The target is a bacterial plasmid stabilization system protein.

Target sequence: MRELKWTDKALSDLARLYESLAPVNRPAAARAVQALTKARTILLTNPRIGDQLFQFEPGEVRRILVGEYEVRYEIQDLIIYVLRLWHTREDR

Starting nanobody, numbered sequentially rather than by an antibody scheme: QLQLVESGGGLVQAGGSLRLSCTASGSALFMGWFRQGPGKEREFVAVISVDDGSTYYVDSVKGRFTISRDNAKNTLYLQMNSLKSEDTAVYYCAAIGAGGDPSDYWGKGTRVTVSS

Folding the sequences together gives this model.
């Protein structure tokens, strides 16, 4: 039974993305929501499909790309922490 | 199709409190509150994760507003305390990640007016 937990920074990223897109760019907002929904499904079913980010060791931190969005997450046993969310063309 | 109905808005004096409610007809990954003040763009207020109940608030409301959710009633709340005149806005409930067009998952809003 895997669980998904959302860090403060990930929720802040979500708020930023949604605030900037939803009122003024409905097609982009729809794509962001679809990417987020798909990313959640991937993380709960096959969390190690993402590329490992070795600079975060000993933590198992990985990233996945869904559409134009990147999700950074950490696997700790059966808990997956969503760490960051951003558009792939954002400067991070 | 997710439907959102806000209630609880009204006129309140500065320093007062209001509790907003939003009843949802379906489920989402996140639920949140946004607001639009007179002559301003819509801005983020608070969000709650349905997965784990984690919350995040814009800095201007931290410590004064509390977002919560009642899973049994599928109802989102915003408890607003220590209200200030700058909190005057139309408050919108939003659902994120329920599929479809995100603009279809906004309520019509409930007006909050804070008088000094």
């Amino acid at each position: 039974m895997r669980e998904l937990k959302w860090t403060d920074k990930a929720l802040s990223d979500l708020a930023r993305l949604y605030e900037s897109l939803a009122p003024v760019n409905r097609p982009a907002a729809a794509r962001a929501v679809q990417a987020l929904t798909k990313a959640r499904t991937i993380l709960l079913t096959n969390p190690r499909i993402g590329d490992q980010l070795f600079q975060f060791e000993p933590g198992e931190v990985r990233r996945i790309l869904v559409g134009e969005y990147e999700v950074r997450y950490e696997i700790q046993d059966l808990i997956i922490y969503v760490l960051r969310l951003w558009h792939t063309r954002e400067d991070r | 199709q997710l439907q959102l109905v806000e209630s609880g808005g009204g006129l309140v004096q500065a320093g007062g409190s209001l509790r907003l409610s939003c009843t949802a007809s379906g489920s989402a990954l996140f639920m949140g509150w946004f607001r639009q003040g007179p002559g301003k763009e819509r801005e983020f207020v608070a969000v709650i994760s349905v997965d784990d109940g984690s919350t995040y608030y814009v800095d201007s409301v931290k410590g004064r507003f509390t977002i919560s959710r009642d899973n049994a009633k599928n109802t989102l709340y915003l408890q607003m305390n220590s209200l200030k005149s700058e909190d005057t806005a139309v408050y919108y409930c939003a659902a994120i990640g329920a599929g479809g067009d995100p603009s279809d998952y906004w309520g019509k809003g409930t007006r909050v007016t804070v008088s000094s």

Every structure and outcome here is a computed prediction, with no affinity measurement behind it.

## Mutant 1: positions 29 and 56

What happens if we swap the binder's Leu29 to Val and Tyr56 to Val?

Prediction: A large loss is expected. Leu29 rests against target Leu36, Thr37 and Arg40, while Tyr56 covers target Leu11 and Ser12 and hydrogen-bonds to that serine. With the valines, no reliable binding arrangement emerges. They may be too short, though we cannot separate their effects.

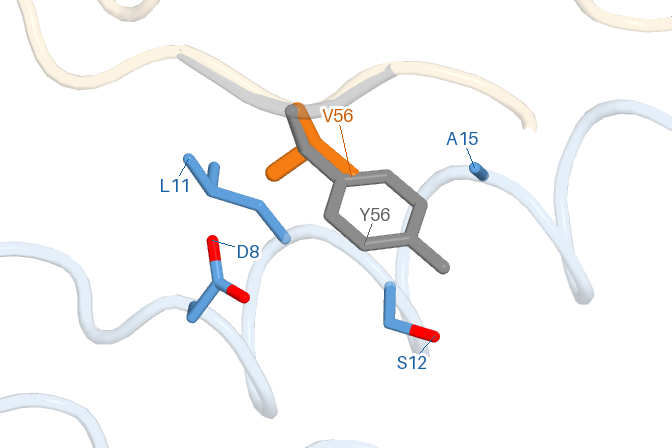
Tyr56 to Val, overlaid on the earlier pose, with the old side chain gray, the new one orange, and target Asp8, Leu11, Ser12 and Ala15 blue. Only one of the repeated predictions is pictured each time, with dashes for its possible hydrogen bonds; some don't hold up in repeat predictions, and the text doesn't count them.

## Mutant 2: position 56

How does Tyr56 to Gln fare?

Prediction: Modelled binding is much weaker, and the nanobody cannot be placed with confidence. Glutamine can form hydrogen bonds, so the missing ingredient may be the aromatic ring lying against target Leu11 and Ser12.

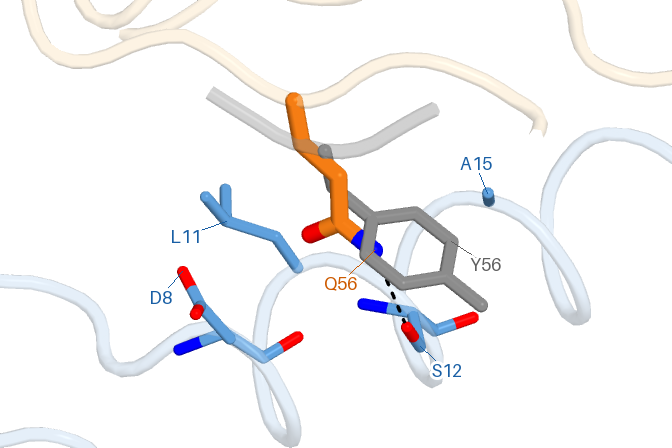
Tyr56 to Gln, beside target Asp8, Leu11, Ser12 and Ala15.

## Mutant 3: positions 52 and 102

What would you expect from Asp52 to Glu with Pro102 to Gly?

Prediction: The pair is expected to help, and both swaps enter the parent sequence, our best design so far. Glu52 keeps the contact with target Lys5 and the hydrogen bond to target Trp6's backbone, and its longer side chain now also leans on Trp6. Pro102 sat against target Ala30, whereas glycine only grazes Ala30 and Gln34.

Elsewhere, binder Leu29 gains target Trp6 and binder Tyr56 gains target Ala15, although binder Phe44 loses a backbone hydrogen bond to target Glu19. Longer reach or a freer loop could account for the gain.

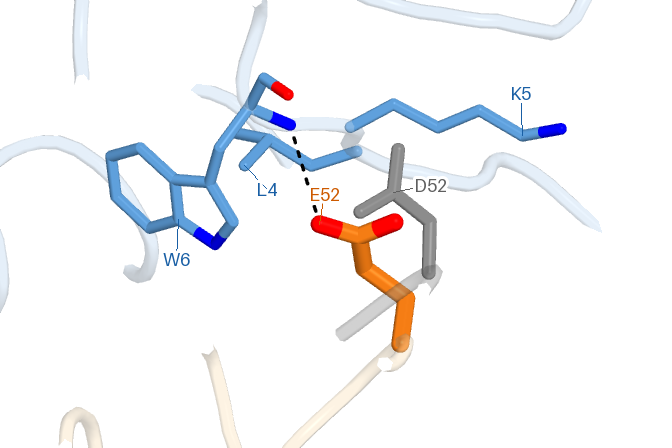
Asp52 to Glu, beside target Leu4, Lys5 and Trp6.

## Mutant 4: position 97

What does adding a side chain do in Gly97 to Leu?

Prediction: It is expected to hurt badly. Gly97 just brushes target Val33, and the mutant has no dependable pose. The loop may need the small size or backbone freedom of glycine.

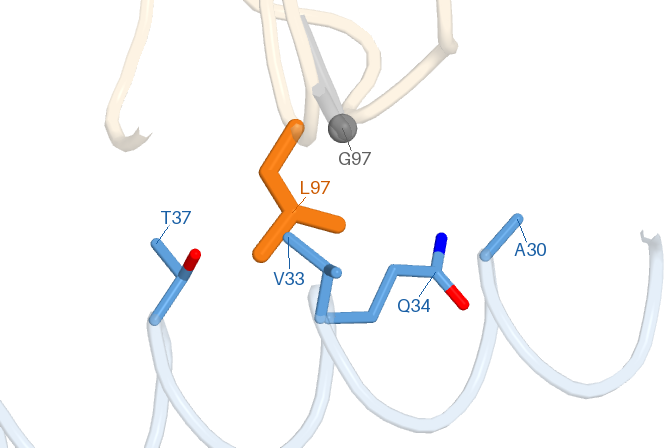
Gly97 to Leu, overlaid on the earlier pose, near target Ala30, Val33, Gln34 and Thr37.

## Mutant 5: positions 96 and 100

Which way do Ile96 to Leu and Gly100 to Pro take us?

Prediction: Computed binding is stronger, and both swaps are kept. Leu96 lies against target Tyr18 and Val33, as isoleucine did. Gly100 skimmed target Gln34, while proline makes no consistent contact. The contacts do not explain the gain; a better hydrophobic fit or a stiffer loop might.

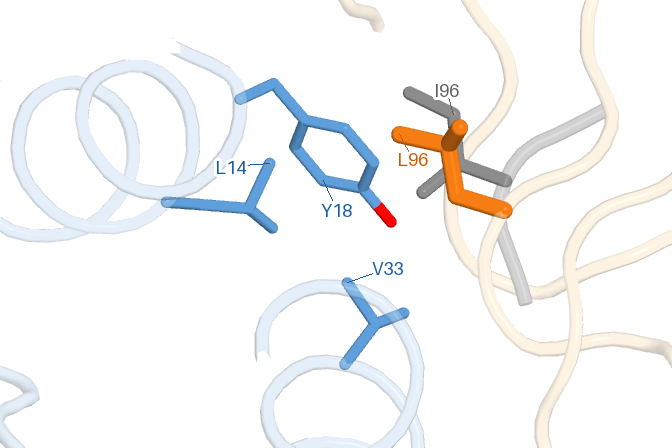
Ile96 to Leu, among target Leu14, Tyr18 and Val33.

## Mutant 6: positions 97 and 103

What follows from Gly97 to Gln with Ser103 to Tyr?

Prediction: This is a large predicted loss. Gly97 lightly meets target Tyr18, Ala30, Val33 and Gln34, but glutamine grazes only Val33. Tyr103, like serine, merely brushes target Ala30. Binder Asp104 gains a salt bridge to target Arg26, yet binder Asp51 loses its hydrogen bond to target Trp6. Bulk at 97 may shift the binder, although that swap is not isolated here.

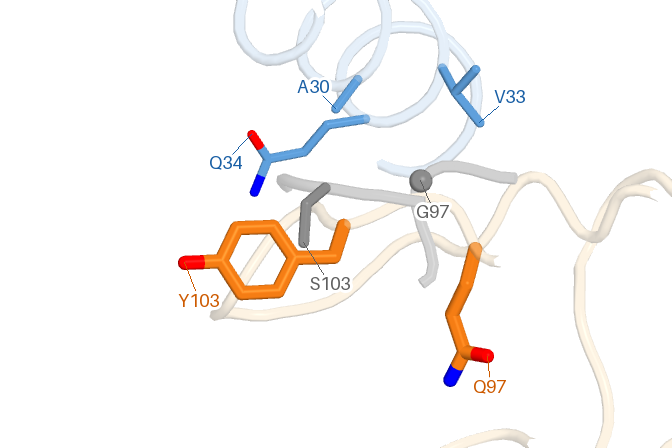
Gly97 to Gln and Ser103 to Tyr, near target Ala30, Val33 and Gln34.

## Mutant 7: positions 30 and 102

How do Phe30 to Tyr and Gly102 to Asn compare with the parent sequence?

Prediction: Binding is expected to be far weaker, with no trustworthy complex. Phe30 sits among target Trp6, Leu11, Leu14 and Leu36, a nonpolar patch that may not accept a hydroxyl. Asparagine could also disturb the loop where Gly102 skirts target Ala30, Arg31 and Gln34.

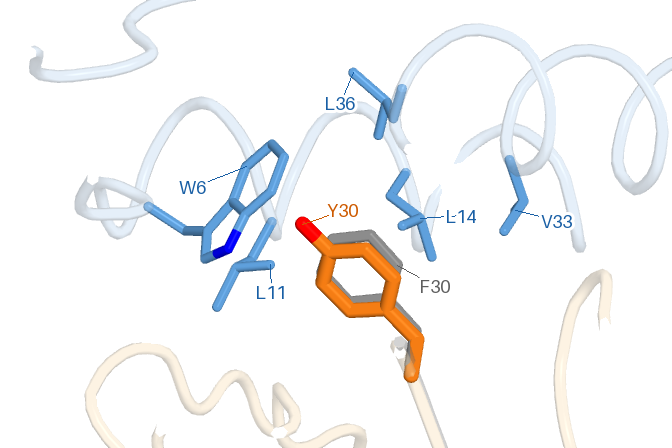
Phe30 to Tyr, overlaid on the earlier pose, among target Trp6, Leu11, Leu14, Val33 and Leu36.

## Mutant 8: positions 30 and 102

And if the swaps are Phe30 to Leu and Gly102 to Pro?

Prediction: They are expected to hurt greatly, and the binder's placement becomes uncertain. Leucine is hydrophobic but may fill the patch around target Trp6 less fully than a ring. Proline restores the starting residue and restricts the loop, so either swap could contribute.

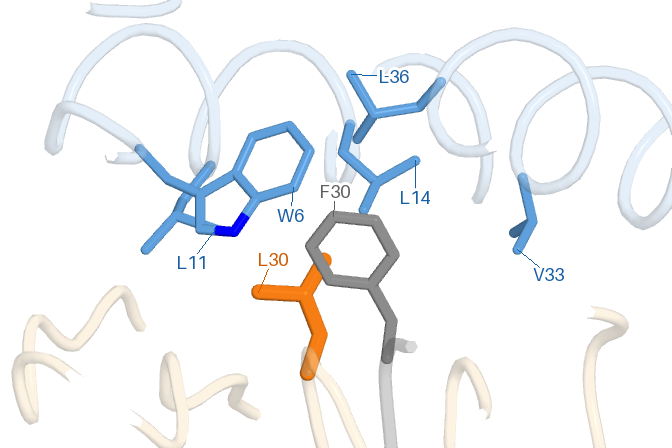
Phe30 to Leu, among target Trp6, Leu11, Leu14, Val33 and Leu36.

## Mutant 9: position 28

What is the effect of Ala28 to Ser?

Prediction: Modelled binding is about the same, so Ala28 stays. Neither residue consistently reaches the target, which probably explains the tolerance. Elsewhere, binder Gly97 gains a backbone hydrogen bond to target Gln34, and binder Asp51 loses its packing against target Arg40.

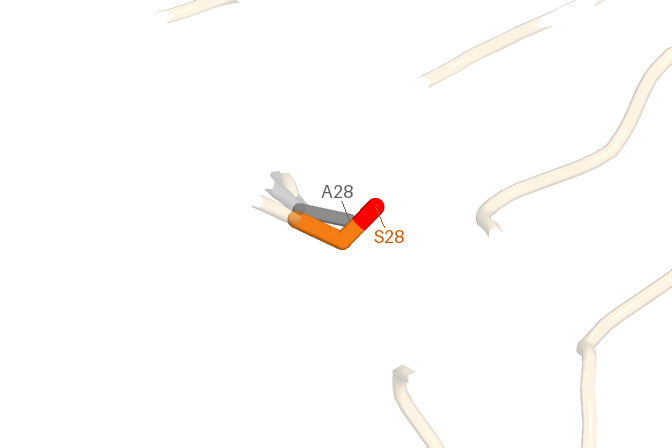
Ala28 to Ser, with no target residue close enough to draw.

## Mutant 10: positions 96 and 99

Where would you place Leu96 to Tyr with Gly99 to Ser?

Prediction: The computed loss is large. Tyr96 still meets target Tyr18 and Val33, while Ser99 gives up a faint contact with target Gln34. Some polar bonds appear elsewhere, but binder Leu29, Phe30 and Phe34 lose their packing against target Arg40, Leu36 and Tyr18, respectively. Perhaps the larger ring wedges the surfaces apart, though serine may share the blame.

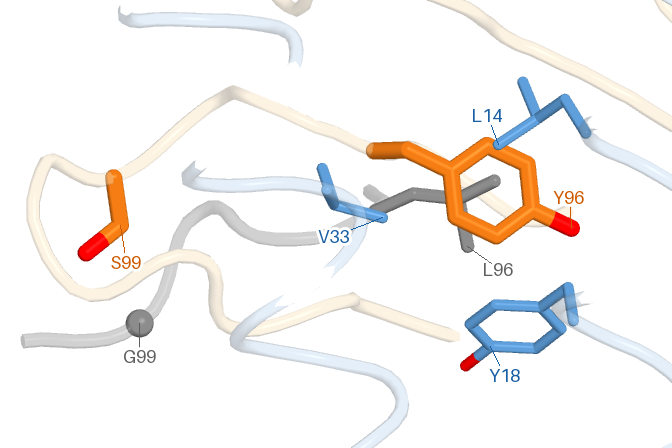
Leu96 to Tyr and Gly99 to Ser, with target Leu14, Tyr18 and Val33.

## Mutant 11: positions 52 and 102

What comes of a charge reversal, Glu52 to Lys, together with Gly102 to Ser?

Prediction: The pair is expected to hurt. Lys52 forms a salt bridge with target Glu3 but leaves target Lys5 and Trp6, and binder Asp51 also loses its hydrogen bond to Trp6. Ser102 settles against target Gln34. The new contacts apparently do not repay those lost.

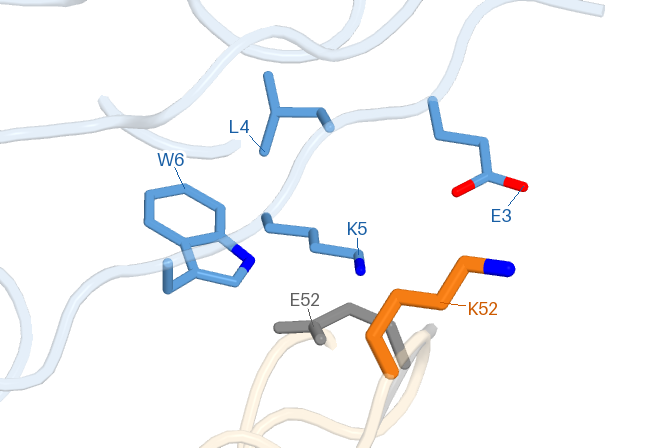
Glu52 to Lys, beside target Glu3, Leu4, Lys5 and Trp6.

## Mutant 12: positions 49 and 97

How does Ser49 to Thr combine with Gly97 to Leu?

Prediction: Computed binding is much weaker, without a credible pose. Ser49 lies against target Trp6, where an extra methyl might crowd it. Leu97 was already a large predicted loss alone in an earlier parent sequence, so we learn little about threonine.

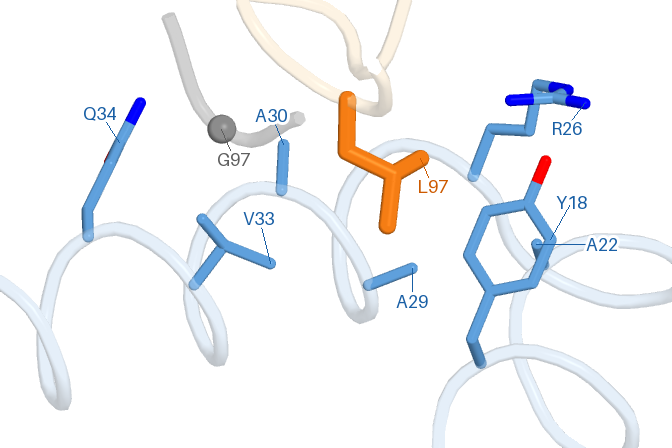
Gly97 to Leu, near target Tyr18, Ala22, Arg26, Ala29, Ala30, Val33 and Gln34.

## Mutant 13: position 30

What about Phe30 to Asp?

Prediction: A severe loss is expected, and the modelled complex is unreliable. Aspartate removes the ring from target Trp6 and the surrounding leucines, and burying a charge among them would probably be costly.

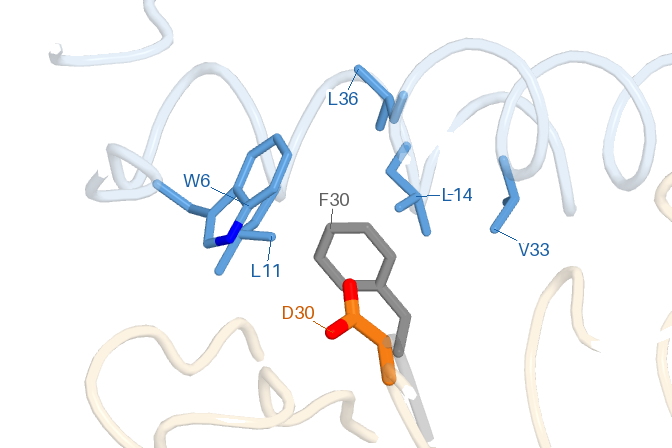
Phe30 to Asp, overlaid on the earlier pose, among target Trp6, Leu11, Leu14, Val33 and Leu36.

## Mutant 14: position 101

What does removing a charge do in Asp101 to Ser?

Prediction: This is a predicted gain, and Ser101 joins the parent sequence. Aspartate only grazed target Gln34, and serine lightly meets both Arg31 and Gln34. Nearby, binder Gly97 gains a backbone hydrogen bond to target Gln34. A small neutral residue may let the loop settle, but that bond also appeared with Ala28 to Ser without a gain, so it is unlikely to be the whole reason.

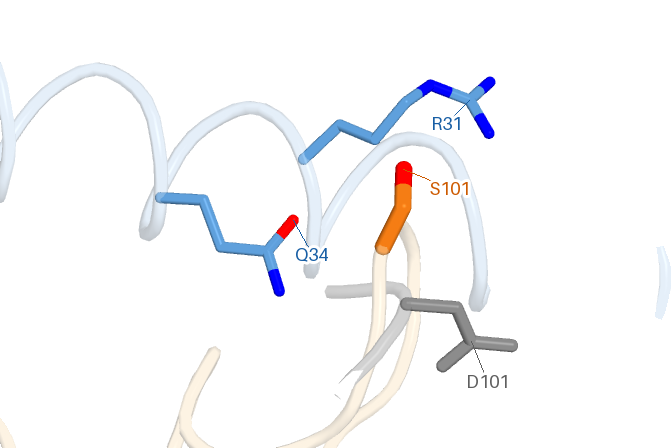
Asp101 to Ser, near target Arg31 and Gln34.

## Mutant 15: position 55

Which way does Thr55 to Ile go?

Prediction: Modelled binding is weaker. Both residues hardly reach target Asp8 and Leu11, but next door, binder Tyr56 loses its contact with target Asp8 and its hydrogen bond to target Ser12. Threonine may help position that ring.

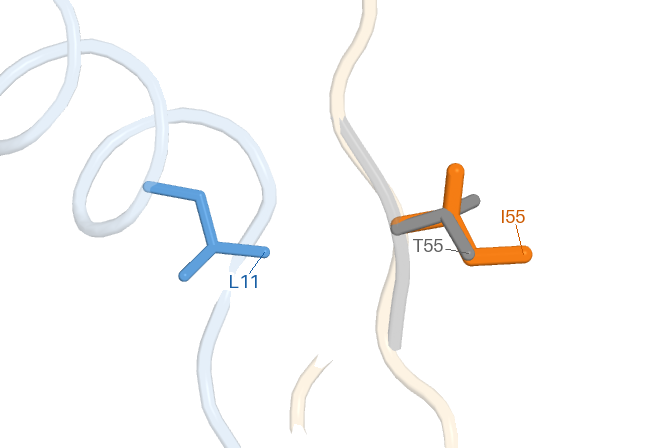
Thr55 to Ile, near target Leu11.

## Mutant 16: positions 30 and 104

What do you expect of Phe30 to Gly with Asp104 to Glu?

Prediction: Together they are expected to hurt badly, leaving no convincing pose. Glycine offers the target's hydrophobic patch no side chain. Asp104 hydrogen-bonds to target Tyr18 and lies against it and Ala30, a fit the longer glutamate might upset. Earlier mutants point toward position 30, without settling the matter.

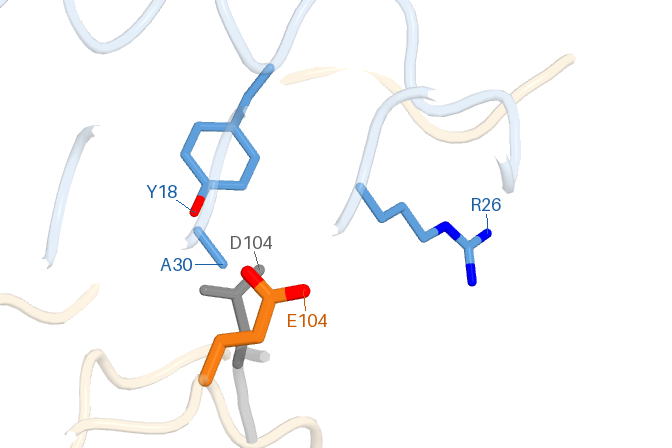
Asp104 to Glu, overlaid on the earlier pose, near target Tyr18, Arg26 and Ala30.

## Mutant 17: positions 51 and 56

How do Asp51 to Ser and Tyr56 to Phe fare?

Prediction: Computed binding is far weaker. Asp51 has a hydrogen bond to target Trp6 and a salt bridge to target Arg40; serine makes neither and just brushes target Leu4. Phe56 still covers target Leu11, Ser12 and Ala15, but loses the Asp8 contact and the hydrogen bond to Ser12. Both swaps remove polar links that may hold the binder in register.

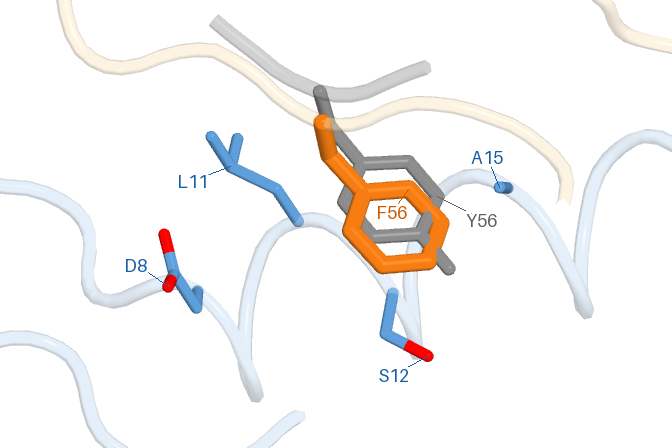
Tyr56 to Phe, beside target Asp8, Leu11, Ser12 and Ala15.

## Mutant 18: position 30

What does Phe30 to Tyr do by itself?

Prediction: It brings a large predicted loss. Tyr30 keeps target Trp6 and reaches Val33, but leaves target Leu11, Leu14 and Leu36. Binder Leu29 and Ser49 also lose their packing against Trp6, and binder Asp51 its hydrogen bond. One hydroxyl seems enough to displace the ring and unsettle its neighbors.

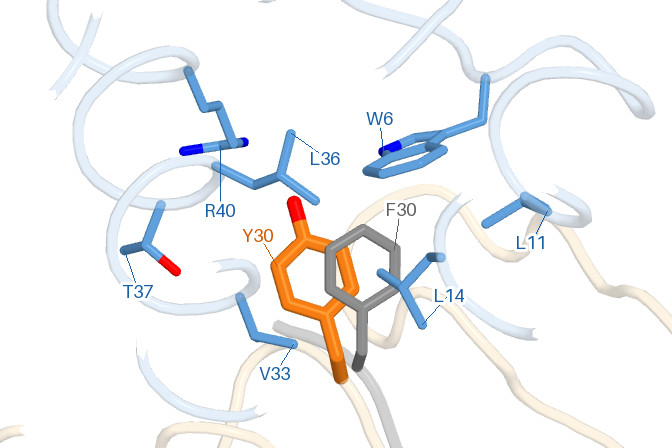
Phe30 to Tyr, among target Trp6, Leu11, Leu14, Val33, Leu36, Thr37 and Arg40.

## Mutant 19: position 103

What happens with Ser103 to Leu?

Prediction: Expected binding is essentially unchanged, so Ser103 stays. Both side chains only skim target Ala30 and Gln34, suggesting that leucine finds little to bury itself against. Binder Phe30 adds a contact with target Val33, with no evident benefit.

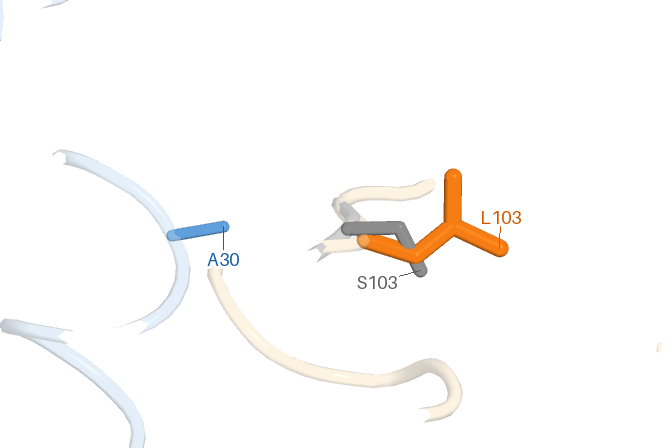
Ser103 to Leu, near target Ala30.

## The resulting design

The best design is mutant 14: QLQLVESGGGLVQAGGSLRLSCTASGSALFMGWFRQGPGKEREFVAVISVDEGSTYYVDSVKGRFTISRDNAKNTLYLQMNSLKSEDTAVYYCAALGAGPSGSDYWGKGTRVTVSS

It carries Asp52 to Glu, Ile96 to Leu, Gly100 to Pro, Asp101 to Ser and Pro102 to Gly. Its predicted binding is much stronger than the starting nanobody's, and its interface is modelled with confidence.

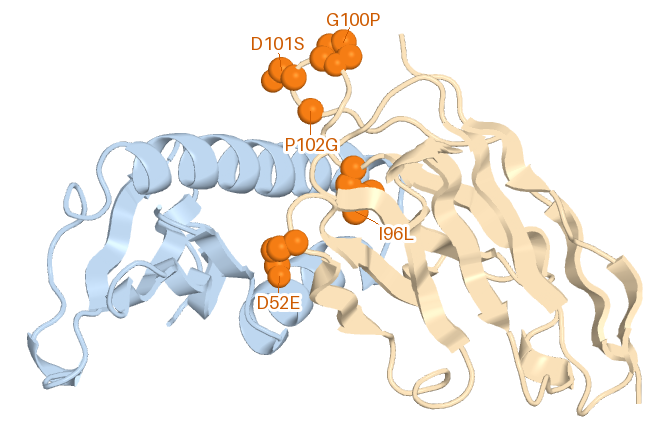
The final complex, with the target pale blue, the binder pale orange, and side chains that differ from the start as orange spheres.

## What does this target want from a binder?

The predictions favor a hydrophobic center: binder Phe30 among target Trp6, Leu11, Leu14 and Leu36, binder Leu29 alongside, and an aliphatic Leu96 against target Tyr18 and Val33.

Around it, they favor well-placed polar groups. Binder Asp51 links target Trp6 and Arg40, binder Glu52 and Ser54 bond to the Trp6 backbone, binder Tyr56 offers a ring and hydroxyl to the helix at target Ser12, and binder Asp104 bonds to target Tyr18. They also favor compact, uncharged residues from binder positions 97 to 102, where Gly97, Gly99, Pro100 and Gly102 make backbone hydrogen bonds to target Gln34.

The predictions argue against replacing the binder's Phe30, even with tyrosine, adding bulk at 97, removing the ring at 56, or putting isoleucine at 55. Serine at 51, lysine at 52 and tyrosine at 96 also look unfavorable, though each appears only alongside another swap. Binder positions 28 and 103 tolerate the single swaps tried.